Minibinder variants against an Actinomycetes RNA polymerase sigma factor

The target is an RNA polymerase sigma factor from Actinomycetes, possibly a single domain of it.

Target sequence: MTQTEPTDQELWAAVAAGDEAAFGTLFDRHSRAVYNHAFRLCGSWSVAEDITQATFLVAWRRRGTARLAHGTALPWLLVVAGNHARTEWRSARRRRALLGRLPAERGPDPADDVAGRLDDERAMGRILAAVRRLPRAEREAVALCLWSGVGYAEAAAALGVTEVAVRSRVSRARARLAALLGPDAEEEDR

Starting binder: SDGKALKSLFELYFKIIEMYGIKPDKFKEIIEKFIKKPQEPKELFKDIFEFFKKYLKKNPKLALEFFYLFLGSLLIQIGFDEAMELFKKYKKEL

Computed backbone of the complex, before any changes:
Amino acid sequence: MTQTEPTDQELWAAVAAGDEAAFGTLFDRHSRAVYNHAFRLCGSWSVAEDITQATFLVAWRRRGTARLAHGTALPWLLVVAGNHARTEWRSARRRRALLGRLPAERGPDPADDVAGRLDDERAMGRILAAVRRLPRAEREAVALCLWSGVGYAEAAAALGVTEVAVRSRVSRARARLAALLGPDAEEEDR
Amino acid sequence: SDGKALKSLFELYFKIIEMYGIKPDKFKEIIEKFIKKPQEPKELFKDIFEFFKKYLKKNPKLALEFFYLFLGSLLIQIGFDEAMELFKKYKKEL
């Protein structure tokens, strides 16, 4: 009957029954979004890759108990990734102190424009550095709601906070980011 | 509070305008129009790009500074994928 791609709900039901192929489809569908979300939170492509793998291992382990609120796994996966980003950031920092710096940081390969990608990556890198200077709660709310398109109610439920709190976090993050886009001088000292 | 991020962004665009000796009158009109009758953020940023476009074609240094600020502006005001699509669209139009 399905002549189109199966829904997340259909895939999750098959995964709950142990269907590894359905899980592979779910991974293929969402892994890029999880990866990009993780990168936006931690600033390291290699750490984001580790976070993505850890996130989907959690999904597999909880396949029989996790429920999809609105027929999509993505909000839950992104929150799980955020939890791992918090943990991995601390571990990666400790490892760097002991063993030296992690491998070179670079973005994923876009489909078709390498030269344009390098220029875009430089500008994006400066912006993401500003994002990592936000308070953690504000950084996470902006990444979920503004950039990954998670609704405020869904983000609130997944984060365990009120919808009003999520809206406030996003509003404050926007103001702080705008201030951080200027020259590094006087505004950053304050 | 809702306008605080946009006010900061507008000041940065005015700084670029002053730095490069661009006449600010039409940019002021774009901002005043938005303040009087707020539109979708992407319509505002279309107007901003169109104002700068002819100057960007003439000055690569200006173009680099503008597109950094423009990408940041889009990412603050709209979703990530939409911001990247618009950013690439306007870079291509240049």

Every structure and binding outcome here comes from prediction, and none has been measured.

The first mutant combines Y68L and F80E, and is predicted to impair binding severely. In the starting design, binder Tyr68 on helix 4 lies against target Arg126, Ile127 and Leu181, while Phe80 on helix 5 meets target Arg40, Met124 and Trp147. The mutant has no reliable bound structure. Leucine shortens one side chain and glutamate brings charge to a largely nonpolar patch, so either could be responsible. The starting design remains the baseline.

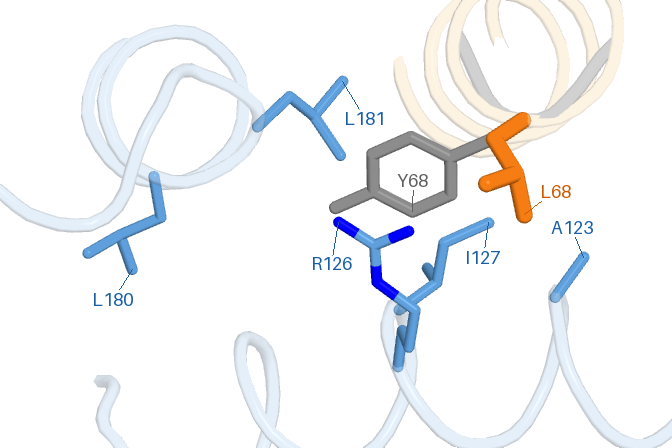
Y68L overlaid on the earlier pose near target Arg126, Ile127 and Leu181, with the old side chain gray, the new one orange and target residues blue. In every panel, a dashed line is a polar contact in that particular model; the text goes by what most predictions agree on, which may be fewer bonds.

K15E with I76L is computed to be strongly unfavorable. Binder Lys15 only grazes target Pro183, but Ile76 makes a backbone hydrogen bond to target Arg174 and nestles among Arg174, Leu177 and Ala178. The mutant cannot be placed with confidence. Leucine keeps the hydrophobicity but moves the branch point, so shape may matter here, although the charge reversal could also contribute.

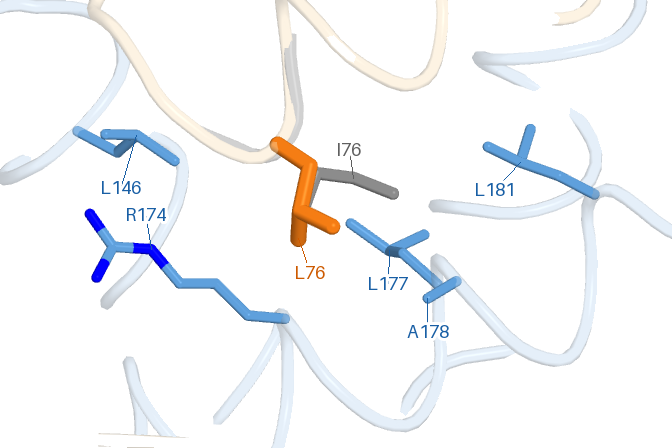
I76L on the earlier pose, beside target Arg174, Leu177 and Ala178.

L75F alone is predicted to diminish binding. Binder Leu75, on helix 4, touches target Met124 and Ile127 and forms a backbone hydrogen bond to Trp147. With phenylalanine, the placement becomes uncertain. Both residues are nonpolar, which suggests that the rigid, larger ring fits this space less well.

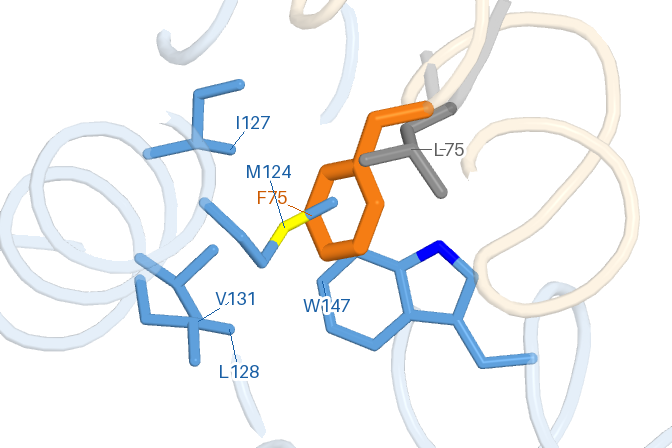
L75F among target Met124, Ile127 and Trp147.

The substitution S8I is predicted to improve binding. Binder Ser8, on helix 1, scarcely reaches target Ala178, whereas isoleucine rests on both Ala175 and Ala178. These small alanines probably leave room for a larger nonpolar side chain to cover the helix surface. S8I joins the baseline.

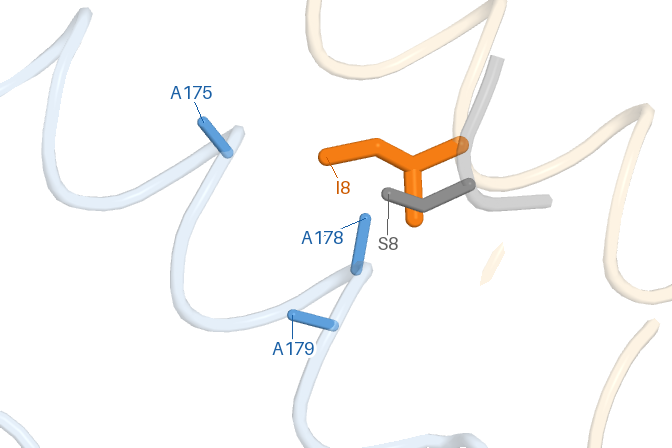
S8I facing target Ala175, Ala178 and Ala179.

Combining G72W, I76H and K91Y gives a mutant that is far inferior by the score. In the baseline, binder Gly72 sits just within reach of target Ile127 and Leu181, Ile76 engages target Arg174, Leu177 and Ala178, and Lys91 forms a salt bridge with target Asp120. No dependable complex emerges. Tryptophan may crowd the helices, histidine adds polarity and tyrosine gives up the charge pair, but these effects cannot be separated.

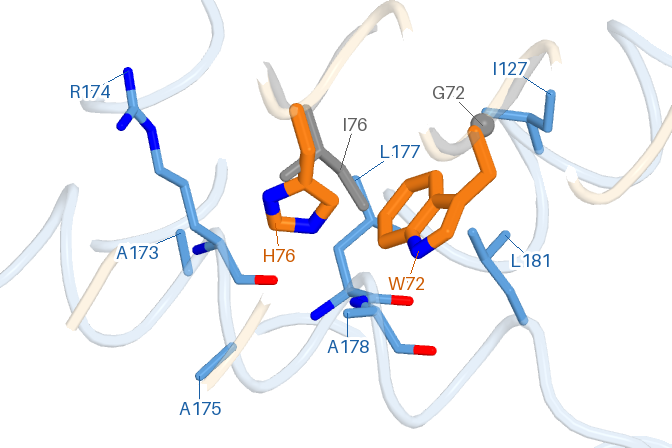
I76H and G72W superposed on the earlier pose, with target Ile127, Arg174, Leu177 and Leu181.

L69D is predicted to be highly deleterious. Binder Leu69, on helix 4, contacts target Leu181, and the aspartate mutant has no well-defined binding mode. A carboxylate is probably costly to bury beside a leucine, and aspartate may also weaken the binder's helix.

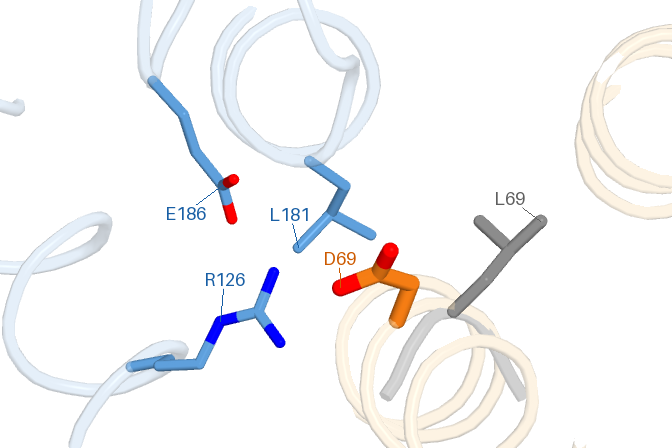
L69D set on the earlier pose near target Arg126, Leu181 and Glu186.

Together, L75Y and I76M are predicted to diminish binding sharply. Binder Leu75 lies against target Met124, Ile127 and Trp147, and Ile76 against target Arg174, Leu177 and Ala178, each with a backbone hydrogen bond as well. The mutant's contacts are unresolved. Tyrosine may share phenylalanine's difficulty with bulk, while flexible methionine may fill the neighboring site less snugly.

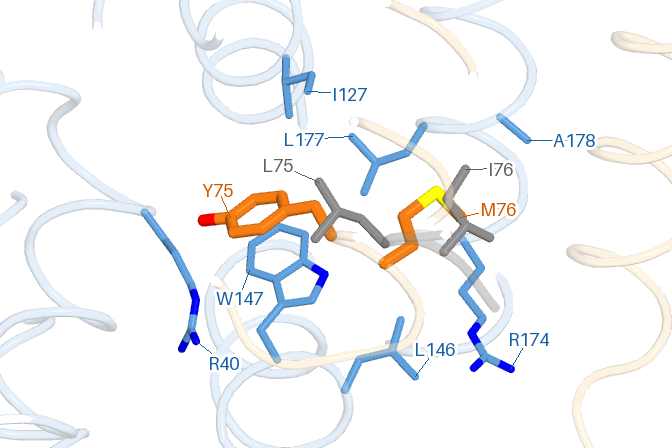
I76M and L75Y with target Ile127, Trp147, Arg174 and Leu177.

At the same positions, L75T with I76N is computed to be very unfavorable. The baseline's packing around target Trp147 and Leu177 gives way to an uncertain arrangement. Backbone hydrogen bonds remain chemically possible, so the likelier cost is that smaller, polar side chains cover these hydrophobic surfaces poorly.

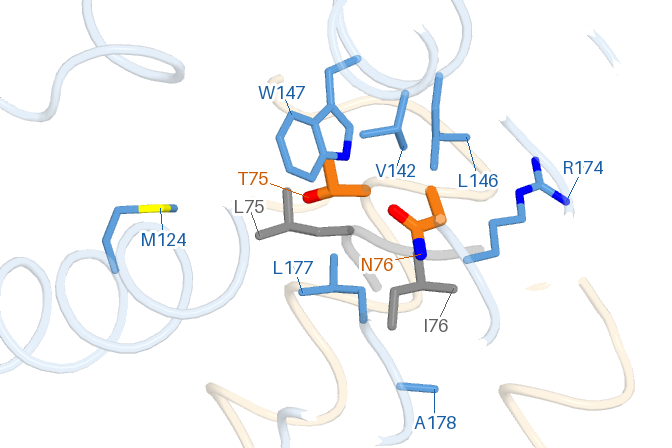
I76N and L75T overlaid on the earlier pose, near target Met124, Trp147, Arg174 and Leu177.

On helix 1, K4Y plus A5L is predicted to impair binding greatly. Binder Lys4 leans on target Ala175 and binder Ala5 on target Arg174, but the mutant finds no convincing position. Both substitutions add bulk, which may be hard to accommodate where the helices approach closely. The baseline still carries only S8I.

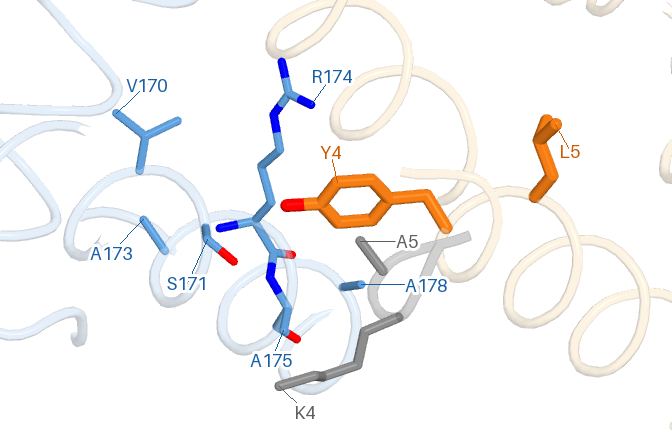
A5L and K4Y on the earlier pose, alongside target Arg174 and Ala175.

L69I is predicted to be about neutral. Binder Leu69 touches target Leu181, whereas isoleucine keeps no consistent target contact. That contact therefore seems dispensable, and the result for L69D more likely reflects aspartate's charge or its effect on the fold. The baseline keeps leucine.

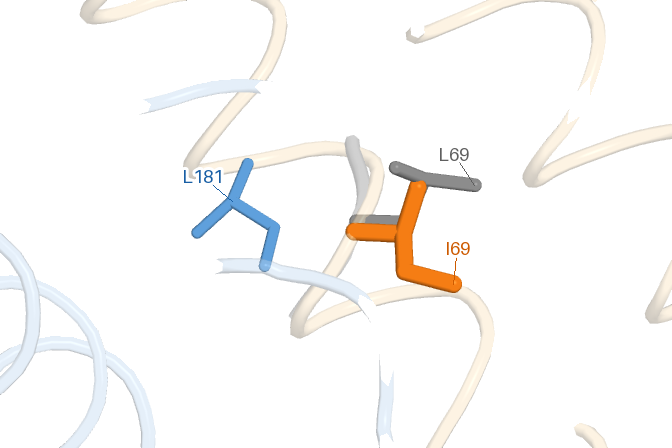
L69I next to target Leu181.

A5T, F87Y and K88R together are predicted to boost binding. Binder Thr5 keeps alanine's contact with target Arg174 and adds Ala175. On helix 5, Tyr87 settles against target Asp120, which phenylalanine only brushes, while neither lysine nor arginine at binder position 88 holds a steady contact. Modest, hydroxyl-bearing extensions may suit these partly polar surroundings, though no substitution is tested alone. All three enter the baseline.

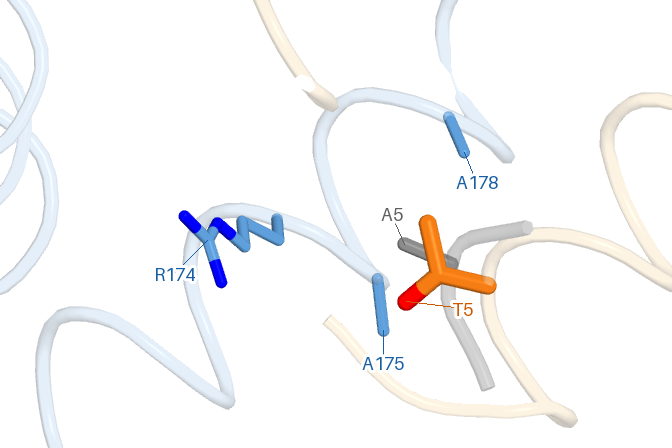
A5T with target Arg174, Ala175 and Ala178.

The L71S mutant is markedly inferior by the score. Binder Leu71, on helix 4, spans target Ala123, Met124 and Ile127, and with serine the complex is no longer confidently modelled. A short, polar side chain presumably cannot cover this nonpolar patch.

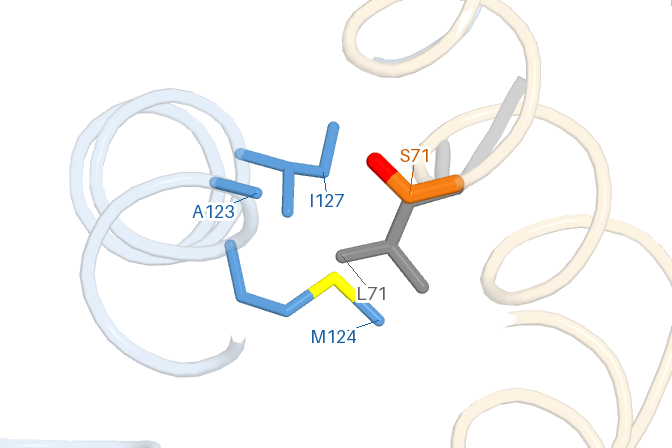
L71S opposite target Ala123, Met124 and Ile127.

Pairing L64E with the reversion R88K is predicted to be beneficial. Binder position 64, on helix 4, has no stable target contact before or after, but Lys88 forms a salt bridge with target Asp120 that Arg88 lacks. Elsewhere on helix 5, Asp81 gains a salt bridge with target Arg40, Met84 trades target Met124 for Asp120, and Tyr87 moves from target Asp120 to Ala123. Lys88 has no such bridge in the earlier S8I baseline, so the gain may reflect a repositioned helix more than lysine alone. Both substitutions are carried forward.

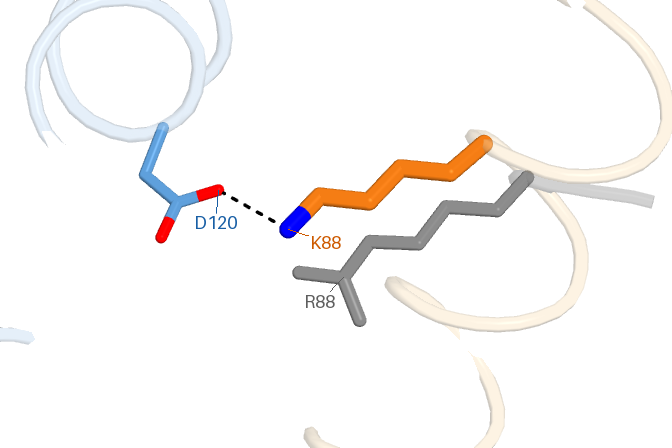
R88K beside target Asp120.

L75V is computed to be unfavorable. Binder Val75 retains the backbone hydrogen bond and packing with target Trp147 but loses leucine's reach to Met124 and Ile127. The salt bridge from binder Glu65 to target Arg126 also disappears, as does the contact of binder Tyr87 with target Ala123. A new hydrogen bond from binder Gln77 to target Arg174 and a contact from binder Phe80 to target Leu128 apparently do not compensate. Valine seems too short, and leucine stays.

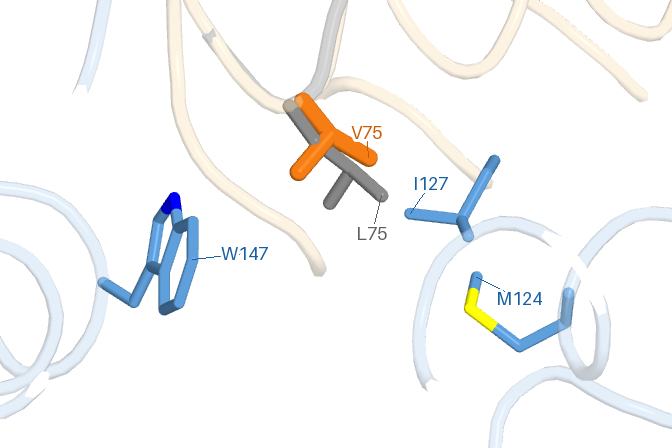
L75V with target Met124, Ile127 and Trp147.

A mutant carrying K15E, I76L and K88E is predicted to be severely deleterious. In this baseline, binder Lys15 and Lys88 pair with target Asp184 and Asp120, respectively, and Ile76 still sits against target Arg174, Leu177 and Ala178. No trustworthy bound arrangement results. The glutamates would turn attraction into repulsion and leucine may fit less well, but the share of each is unknown.

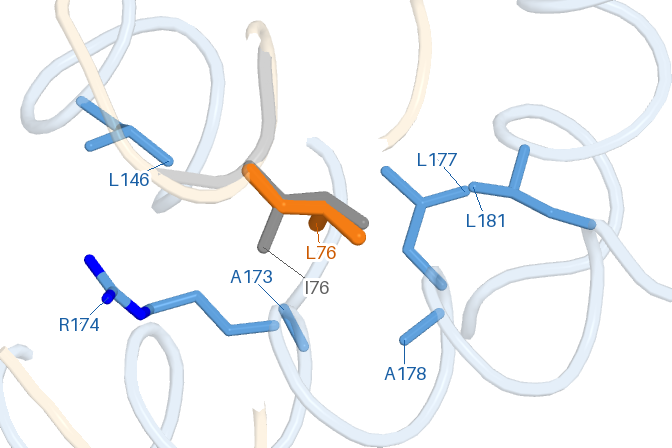
I76L superposed on the earlier pose, among target Leu146, Arg174, Leu177 and Ala178.

The best design overall carries A5T, S8I, L64E and F87Y. It is far superior to the start by the score, and its interface is predicted with confidence.

Final binder: SDGKTLKILFELYFKIIEMYGIKPDKFKEIIEKFIKKPQEPKELFKDIFEFFKKYLKKNPKLAEEFFYLFLGSLLIQIGFDEAMELYKKYKKEL

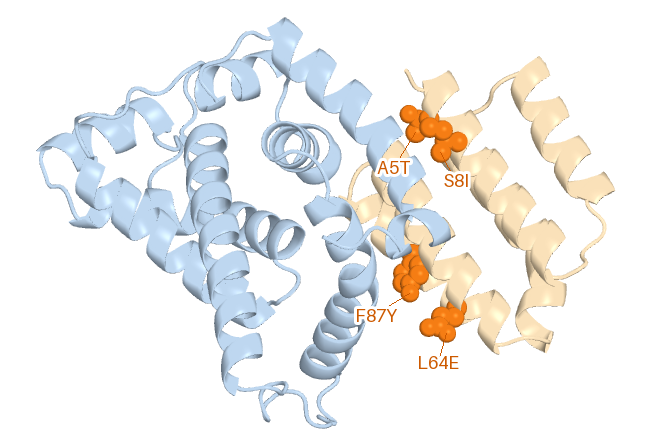
The whole final complex, with the target pale blue, the binder pale orange and side chains that differ from the start as orange spheres.

For this target, the predictions favor a closely fitted hydrophobic center on binder helix 4. Leu71 covers target Ala123 and Ile127, and Leu75 reaches target Met124, Ile127 and Trp147; single substitutions support leucine at both. Binder Ile76 against target Arg174, Leu177 and Ala178 also appears worth keeping, as do the binder's aromatic Tyr68 and Phe80, though these are changed only in combinations. Binder position 69 accepts leucine or isoleucine.

Around that center, the predictions favor nonpolar Ile8 and compact Thr5 on the binder, facing the surface around target Ala175. The best model also places binder Tyr87 on target Ala123 and matches charges, with binder Lys15 and Lys88 opposite target Asp184 and Asp120, and binder Asp2, Glu65 and Asp81 opposite target Arg174, Arg126 and Arg40. The computed results argue against polar or charged residues in the hydrophobic center, against a ring or a shorter side chain at binder position 75 and, more tentatively, against bulky residues at binder positions 4, 5 and 72 or acidic ones facing the target's aspartates.